User: What surface of the enamine deaminase RidA does this nanobody cover?

Target: MTDIKRFDTDLRMSQAVVHAQTVYLAGQCGTAHAPIDVQTREALAKVDHHLAAVGSDKTWLLTVTIWLVSIVDYDAVNTVWDAWMPPGAAPARSCGEVQIGGDGYDIEIICTAALP

Starting nanobody: EVQLVESGGGLVQPGGSLRLSCAASGRIPSFQLMAWYRQAPGKGRELVAGITAFDYTKYADSVKGRFTISRDNAKNTLYLQMNSLRPEDTAVYYCAAEGKILPRDYFDDEDYFDYWGQGTLVTVSS

Backbone model:
Amino acid sequence: MTDIKRFDTDLRMSQAVVHAQTVYLAGQCGTAHAPIDVQTREALAKVDHHLAAVGSDKTWLLTVTIWLVSIVDYDAVNTVWDAWMPPGAAPARSCGEVQIGGDGYDIEIICTAALP
Amino acid sequence: EVQLVESGGGLVQPGGSLRLSCAASGRIPSFQLMAWYRQAPGKGRELVAGITAFDYTKYADSVKGRFTISRDNAKNTLYLQMNSLRPEDTAVYYCAAEGKILPRDYFDDEDYFDYWGQGTLVTVSS
């Protein structure tokens, strides 16, 4: 309960951290320079992967922060998001413009979730 | 324990075509980034083409319109169709794959790829 569990850890970061029945995911991006719909699908698929790896899933999402390099992508991202999100399971979501580290990444998705 | 084995290289005249194959064995992650790189004599390795798990493709400018990357998930095989070959396409061609689910994917950095084949030689010569 007080322990911190770390998953897929390298020298700089863990992809998932679990503490006190809460999952914290590292920010997820897609492939640099891909179209925004591709980057969004890739980032969300990584969210699904990391949640499943710790025994959770997207119906347990608590918070989601979406960083966009440009707000003109907002509607395209939402089209992909709306298709991905189960009815009734929407998390506390924020979306805003942020310069993302590294060239060519137009979206980063940052999640927390509960453990079932 | 992914293994990559390239085939399909050989000697071809300018203007000819070749199709390279890369057979993958072992467990291939569903989000695996795959690519073809090449290395001409005396030069560093350079990206030729890449493909993502969602079939987004990227090509080096020097091969756009002439080369096509594709994959067959049922056969765990990556392909490179090379048309209108030129002498400057002469190189050893390597198949590469990303074995980790990384937060950021990028085709142009060979350090992103964990698995590499042994290479197949393509020689374009009259």

Model: It covers one face of a RidA helix, from V38 to H50, the preceding loop from C29 to P35, and a neighboring patch around Y105 and E108. Both chains are numbered sequentially, with no antibody scheme. All structures and binding effects here are computed, not measured.

User: Nanobody T52, in CDR2, touches target T31 and hydrogen-bonds to E42. Tell me if T52S compromises binding.

Model: It doesn't; predicted binding strengthens, and this mutant becomes the parent for further mutations. Serine keeps the bond to target E42 but leaves T31, suggesting that the hydroxyl is useful and threonine's methyl fits less comfortably.

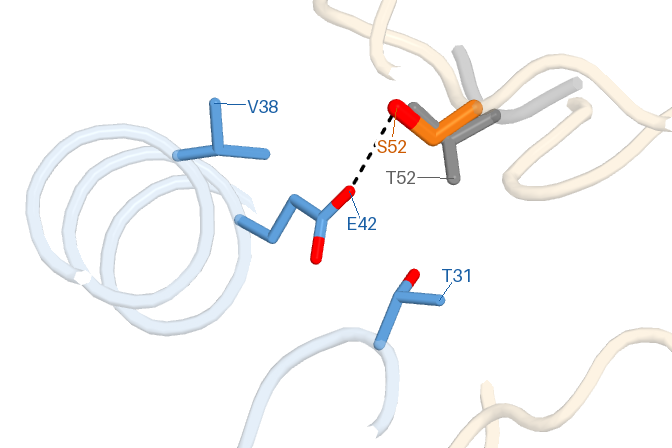
T52S near target T31 and E42, with the old side chain gray, the new one orange and target residues blue. Only one of the repeated predictions is pictured each time, with dashes for its possible hydrogen bonds; the description keeps to bonds found in a majority of the models.

User: In CDR3, Y106 rests against target A32. In which direction does Y106R push binding?

Model: Upward, in the prediction, so it is kept. Arginine still touches target A32 and adds hydrogen bonds to Y105 and the D103 backbone, probably helping to anchor CDR3.

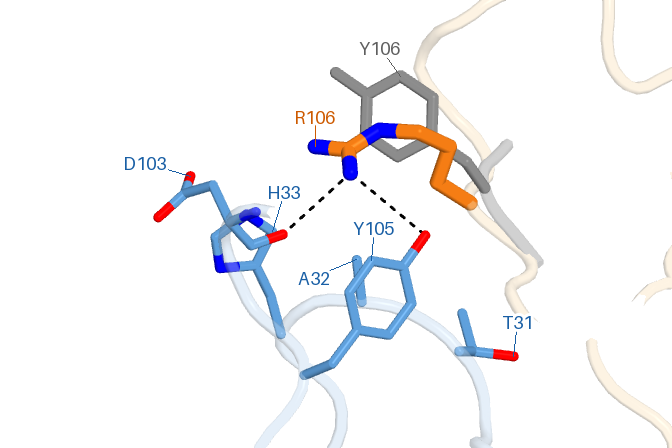
Y106R with target A32, D103 and Y105.

User: Nanobody F107 lies against target T31. Quick check on F107S: gain, loss, or wash?

Model: A predicted loss, so F107 stays. Serine makes no lasting contact, and nanobody R106 loses hold of target A32 and Y105. The ring may help position its neighbor.

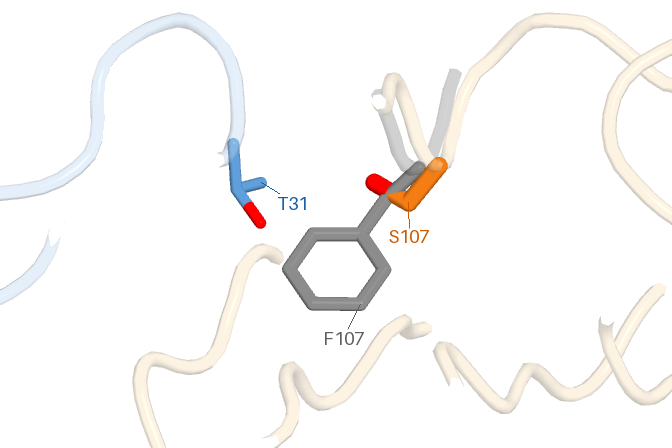
F107S beside target T31.

User: Nanobody R104 touches target C29 and Y105, hydrogen-bonds to the G101 backbone and forms a salt bridge with E108. What's the binding outcome of R104Y?

Model: A computed reduction, and the parent stands. Tyrosine preserves the packing and hydrogen-bonds to target E108, but losing the charge pair and the G101 bond is probably costly. Nanobody P103 also loses its backbone bond to target K46.

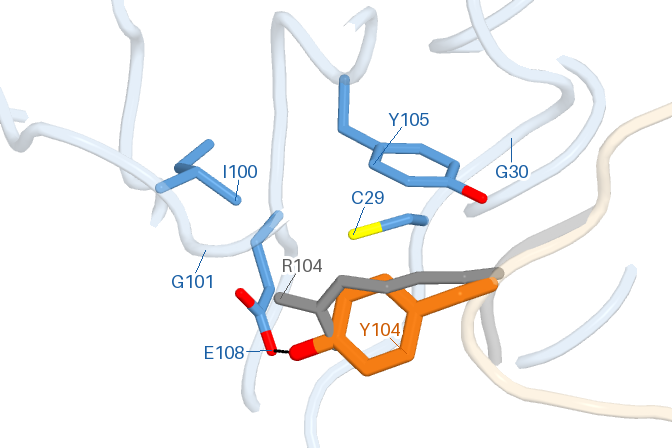
R104Y among target C29, G101, Y105 and E108.

User: In CDR2, F54 lies on the target helix at R41, E42 and A45. Is F54M likely to reinforce the interaction?

Model: No, it is predicted to leave it about as is, so F54 stays. Methionine covers target R41 and E42 but not A45, while nanobody P103 picks up target M13. Another sizable hydrophobic group apparently suffices.

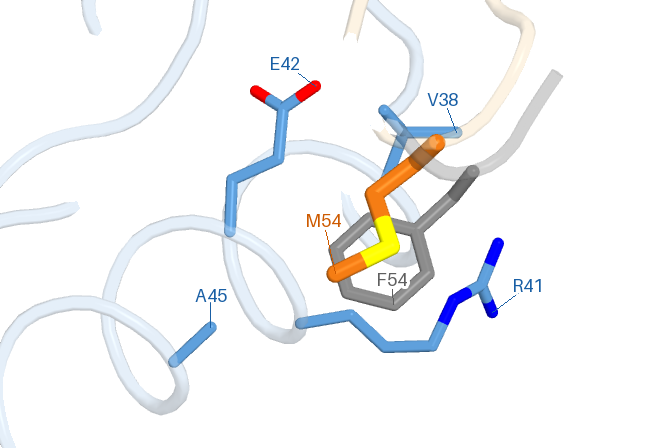
F54M with target R41, E42 and A45.

User: Nanobody S52 hydrogen-bonds to target E42. Does the S52R mutant retain less affinity than the parent?

Model: Yes, far less by prediction, and it is dropped. No reliable binding pose emerges. Although arginine complements the charge of target E42, it is probably too large for this spot.

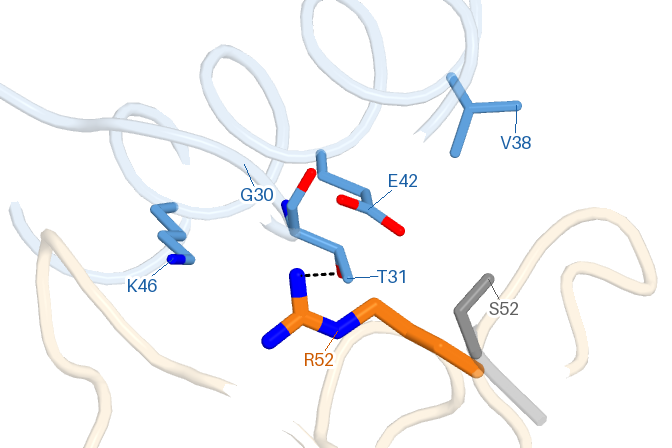
S52R near target T31, E42 and K46.

User: Tell me if S52L, replacing that same hydrogen-bonding serine, compromises binding.

Model: Yes, modelled binding is severely compromised, so S52 stays. Leucine touches target T31 but cannot hydrogen-bond to E42, which also loses contact with nanobody F54. The site seems to need a small polar residue.

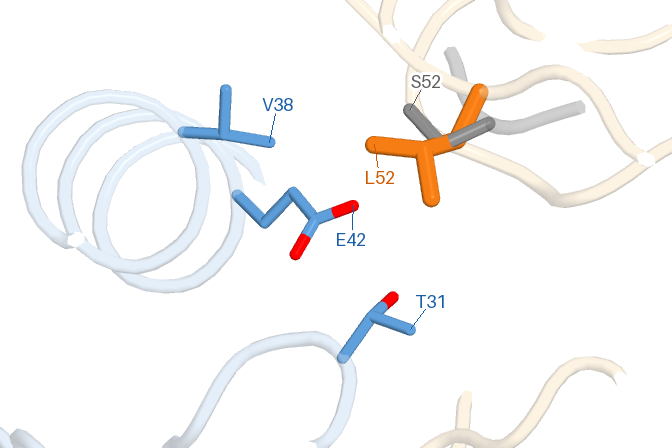
S52L near target T31, V38 and E42.

User: Nanobody L33 grazes target T31, F54 covers the helix, and R104 and R106 bond to the patch around target Y105. Which way do L33T, F54W, R104I and R106Q together push binding?

Model: Sharply downward, as computed, leaving the parent unchanged. The mutant has no dependable pose. Removing both arginines plausibly hurts, but the blame cannot be assigned to one mutation.

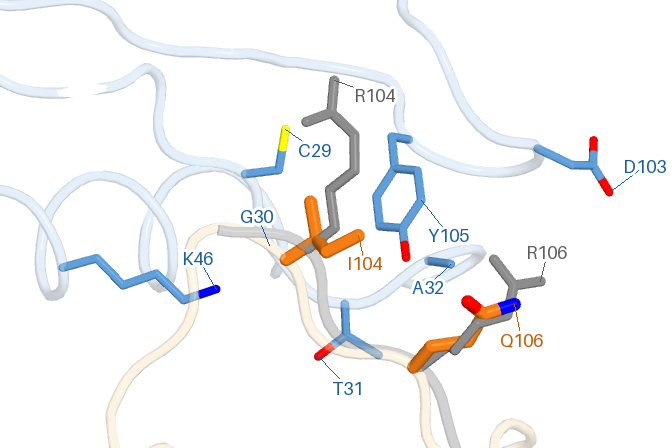
R104I and R106Q with target C29, A32, D103 and Y105.

User: Back to nanobody R104, the partner of target E108. Is R104E a gain, loss, or wash?

Model: A predicted loss, and it is set aside. Glutamate keeps only the packing against target Y105, and likely repels E108 where arginine attracts it.

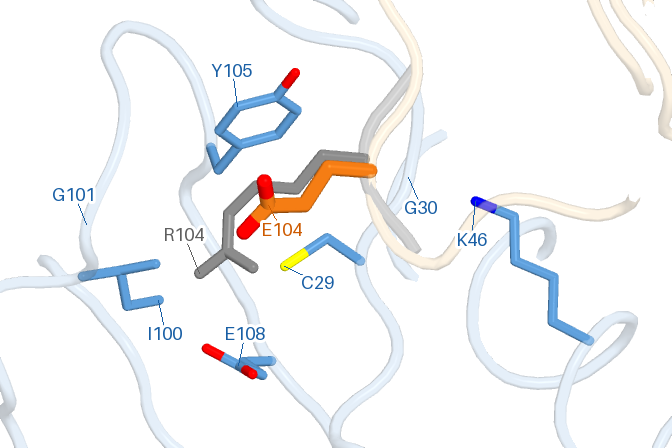
R104E with target C29, Y105 and E108.

User: Nanobody K58 brushes target H33, and the L102 backbone bonds to target K46. Nanobody D105 forms a salt bridge with that lysine and backbone bonds with target G30, A32 and Y105, while R106 bonds to target D103 and Y105. What comes of combining K58V, L102F, D105N and R106D?

Model: A reduction in expected binding, so none is kept. V58 has no stable contact, while the backbone bonds of F102 and N105 persist. N105 touches target T31 and forms only a hydrogen bond with K46, and nanobody D106 loses arginine's hydrogen bonds. Those polar losses may be responsible, though neither is isolated.

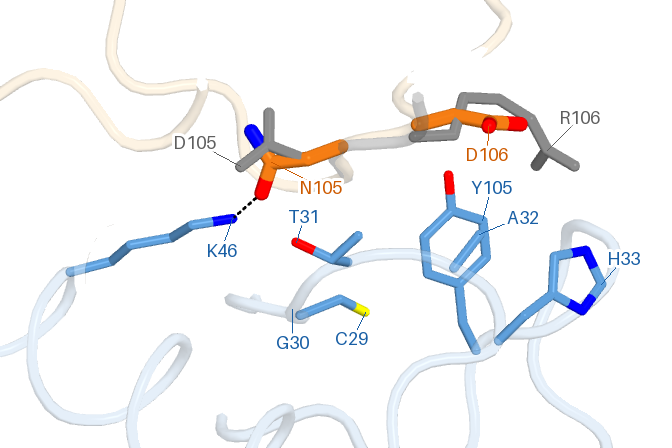
D105N and R106D with target A32, K46 and Y105.

User: Nanobody Y56 touches target A34, P35 and V38, and I101 touches target K46 and H49. R104 and D105 supply the nanobody's salt bridges. Are Y56W, I101V, R104Y and D105S together likely to reinforce the interaction?

Model: Yes, reinforcement is predicted, and this becomes the parent. W56 keeps tyrosine's contacts and extends to target T31 and H33. V101 adds packing and a backbone bond to target H50. Both salt bridges go, though Y104 still lies against target C29 and Y105, and S105 hydrogen-bonds to target K46. Nanobody L33 and L102 settle against target T31 and Q15 respectively, while F31 leaves target H49. Since R104Y alone is unfavorable, the other mutations probably compensate, perhaps through broader packing.

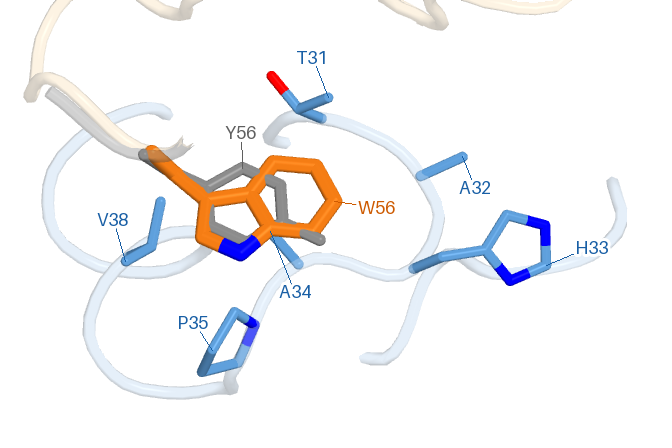
Y56W with target T31, H33, A34, P35 and V38.

User: Nanobody F54 still covers target R41, E42 and A45. Does the F54N mutant retain less affinity than this parent?

Model: Yes, much less in the model, so F54 stays. Asparagine touches only target E42, and CDR3 loses backbone bonds to target H50 and K46 and some packing at Q15. A short polar group seems unable to cover the helix.

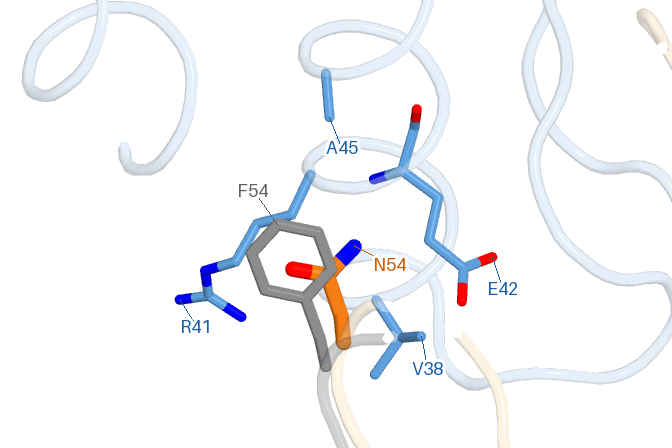
F54N with target R41, E42 and A45.

User: Nanobody S105 hydrogen-bonds to target K46 and, through its backbone, to A32 and Y105. Tell me if S105N compromises binding.

Model: Yes, predicted binding weakens, and serine is retained. Asparagine makes the same bonds, and nanobody Y104 even gains one to target E108, so the contacts don't explain this result.

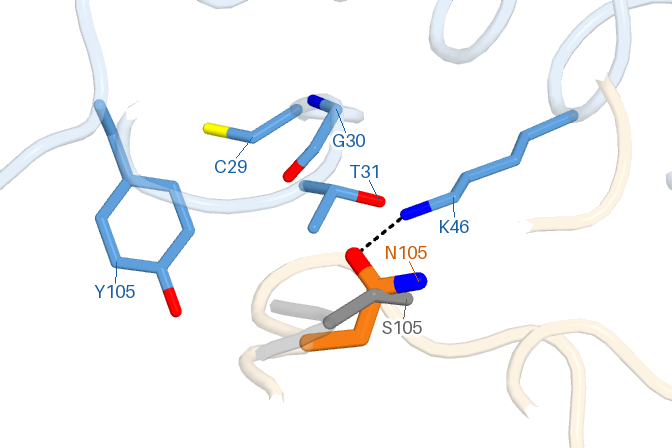
S105N near target G30, K46 and Y105.

User: Nanobody F54 and V101 sit on the helix, and Y104 on target C29 and Y105. Nanobody P103 touches target Q15, with backbone bonds to C29 and K46. Where do F54M, V101S, P103Y and Y104M push binding?

Model: Far downward, by prediction, so the parent stands. M54 misses target A45, and S101 only skims target Q15 and H50. Y103 trades target Q15 and K46 for M13, G27 and E108, while nanobody M104 packs as tyrosine does. Since F54M alone is tolerated in an earlier parent, the CDR3 mutations are the likelier cause.

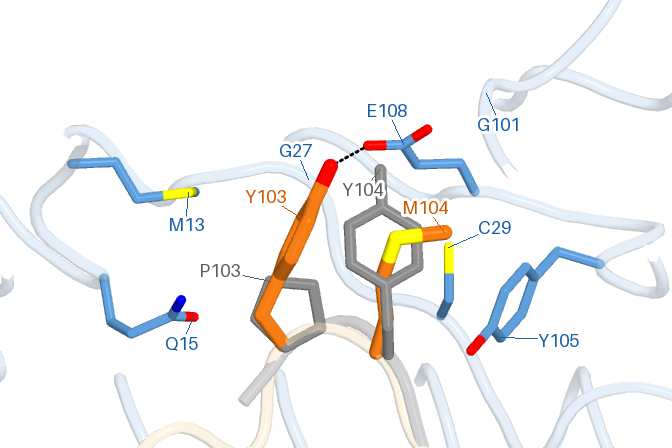
P103Y and Y104M with target M13, G27, C29, Y105 and E108.

User: Nanobody W56 spans the loop around target H33, and V101, S105 and R106 bond to target H50, K46 and D103 respectively. W56Y, V101I, S105D and R106D together: gain, loss, or wash?

Model: A large computed loss, and none carries forward. The salt bridge to target K46 returns, but Y56 covers less of the loop, I101 lacks the backbone bond to target H50, and D106 makes no hydrogen bonds. Nanobody L33 and L102 also lose packing. These losses may add up, and nanobody D106 may repel target D103.

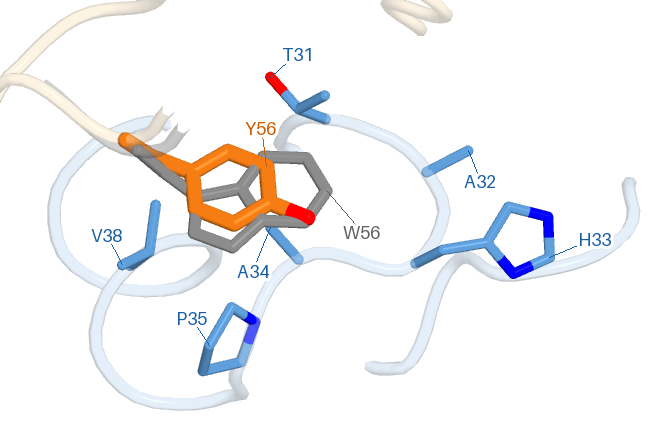
W56Y with target T31, H33, A34, P35 and V38.

User: Nanobody Y104 rests on target C29 and Y105. What's the binding outcome of Y104I?

Model: A predicted reduction, so tyrosine stays. Isoleucine touches the same residues, while nanobody P103 gains target M13 and L102 loses target Q15. The contacts offer no clear cause, though a shorter, branched side chain may fit less well.

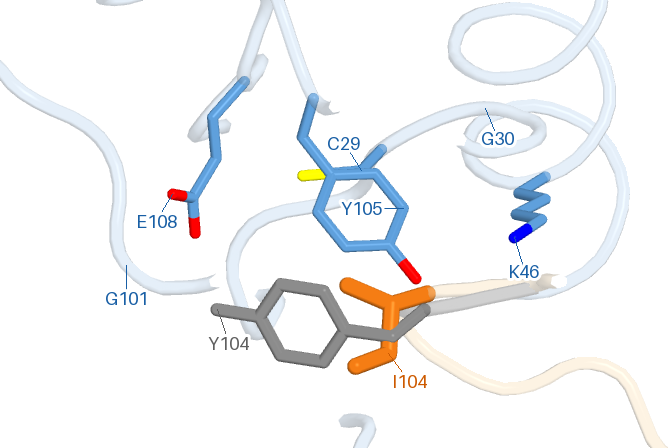
Y104I with target C29, Y105 and E108.

User: Nanobody F54 touches acidic target E42, along with R41 and A45. Is F54R likely to reinforce the interaction?

Model: No, it is predicted to undermine it badly, and is not kept. No trustworthy pose emerges. Arginine may sacrifice hydrophobic packing while bringing positive charge near target R41.

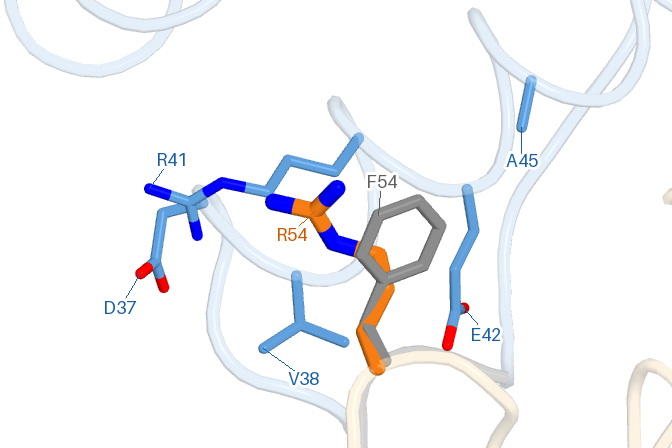
F54R laid onto the parent's pose, with target R41, E42 and A45.

User: Which design ranks highest, and what does this target want from a binder?

Model: The best carries T52S, Y56W, I101V, R104Y, D105S and Y106R. It is predicted to bind far better than the start, with a confidently modelled interface.

Its sequence: EVQLVESGGGLVQPGGSLRLSCAASGRIPSFQLMAWYRQAPGKGRELVAGISAFDWTKYADSVKGRFTISRDNAKNTLYLQMNSLRPEDTAVYYCAAEGKVLPYSRFDDEDYFDYWGQGTLVTVSS

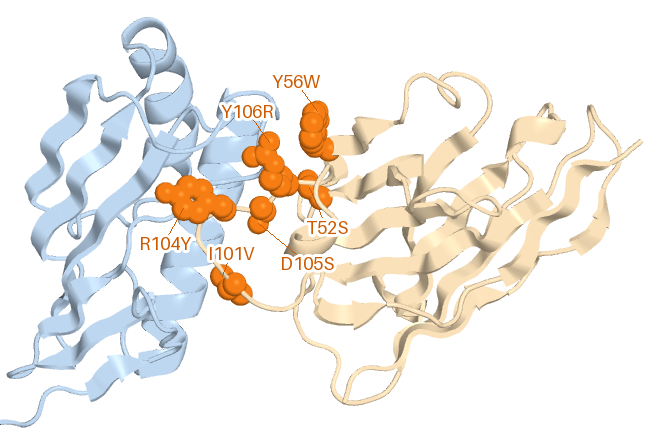
The final complex, with RidA pale blue, the nanobody pale orange and side chains that differ from the start as orange spheres.

In CDR2, the predictions favor a small hydroxyl at 52 for target E42 and a sizable hydrophobic group at 54, phenylalanine or methionine, against the helix. In CDR3, they favor arginine at 106 to bond with target D103 and Y105, beside phenylalanine at 107 on target T31.

Nanobody W56 over the target loop, V101 on the helix and S105 at target K46 are favored as a group, with backbone bonds from nanobody 102, 103 and 105 holding CDR3 in place. At 104, single mutations rank arginine above tyrosine and tyrosine above isoleucine, though arginine is untested in the final background.

The predictions argue against bulk at nanobody 52, asparagine or arginine at 54, swapping serine for asparagine at 105, serine at 107, and negative charge at 104 and probably 106.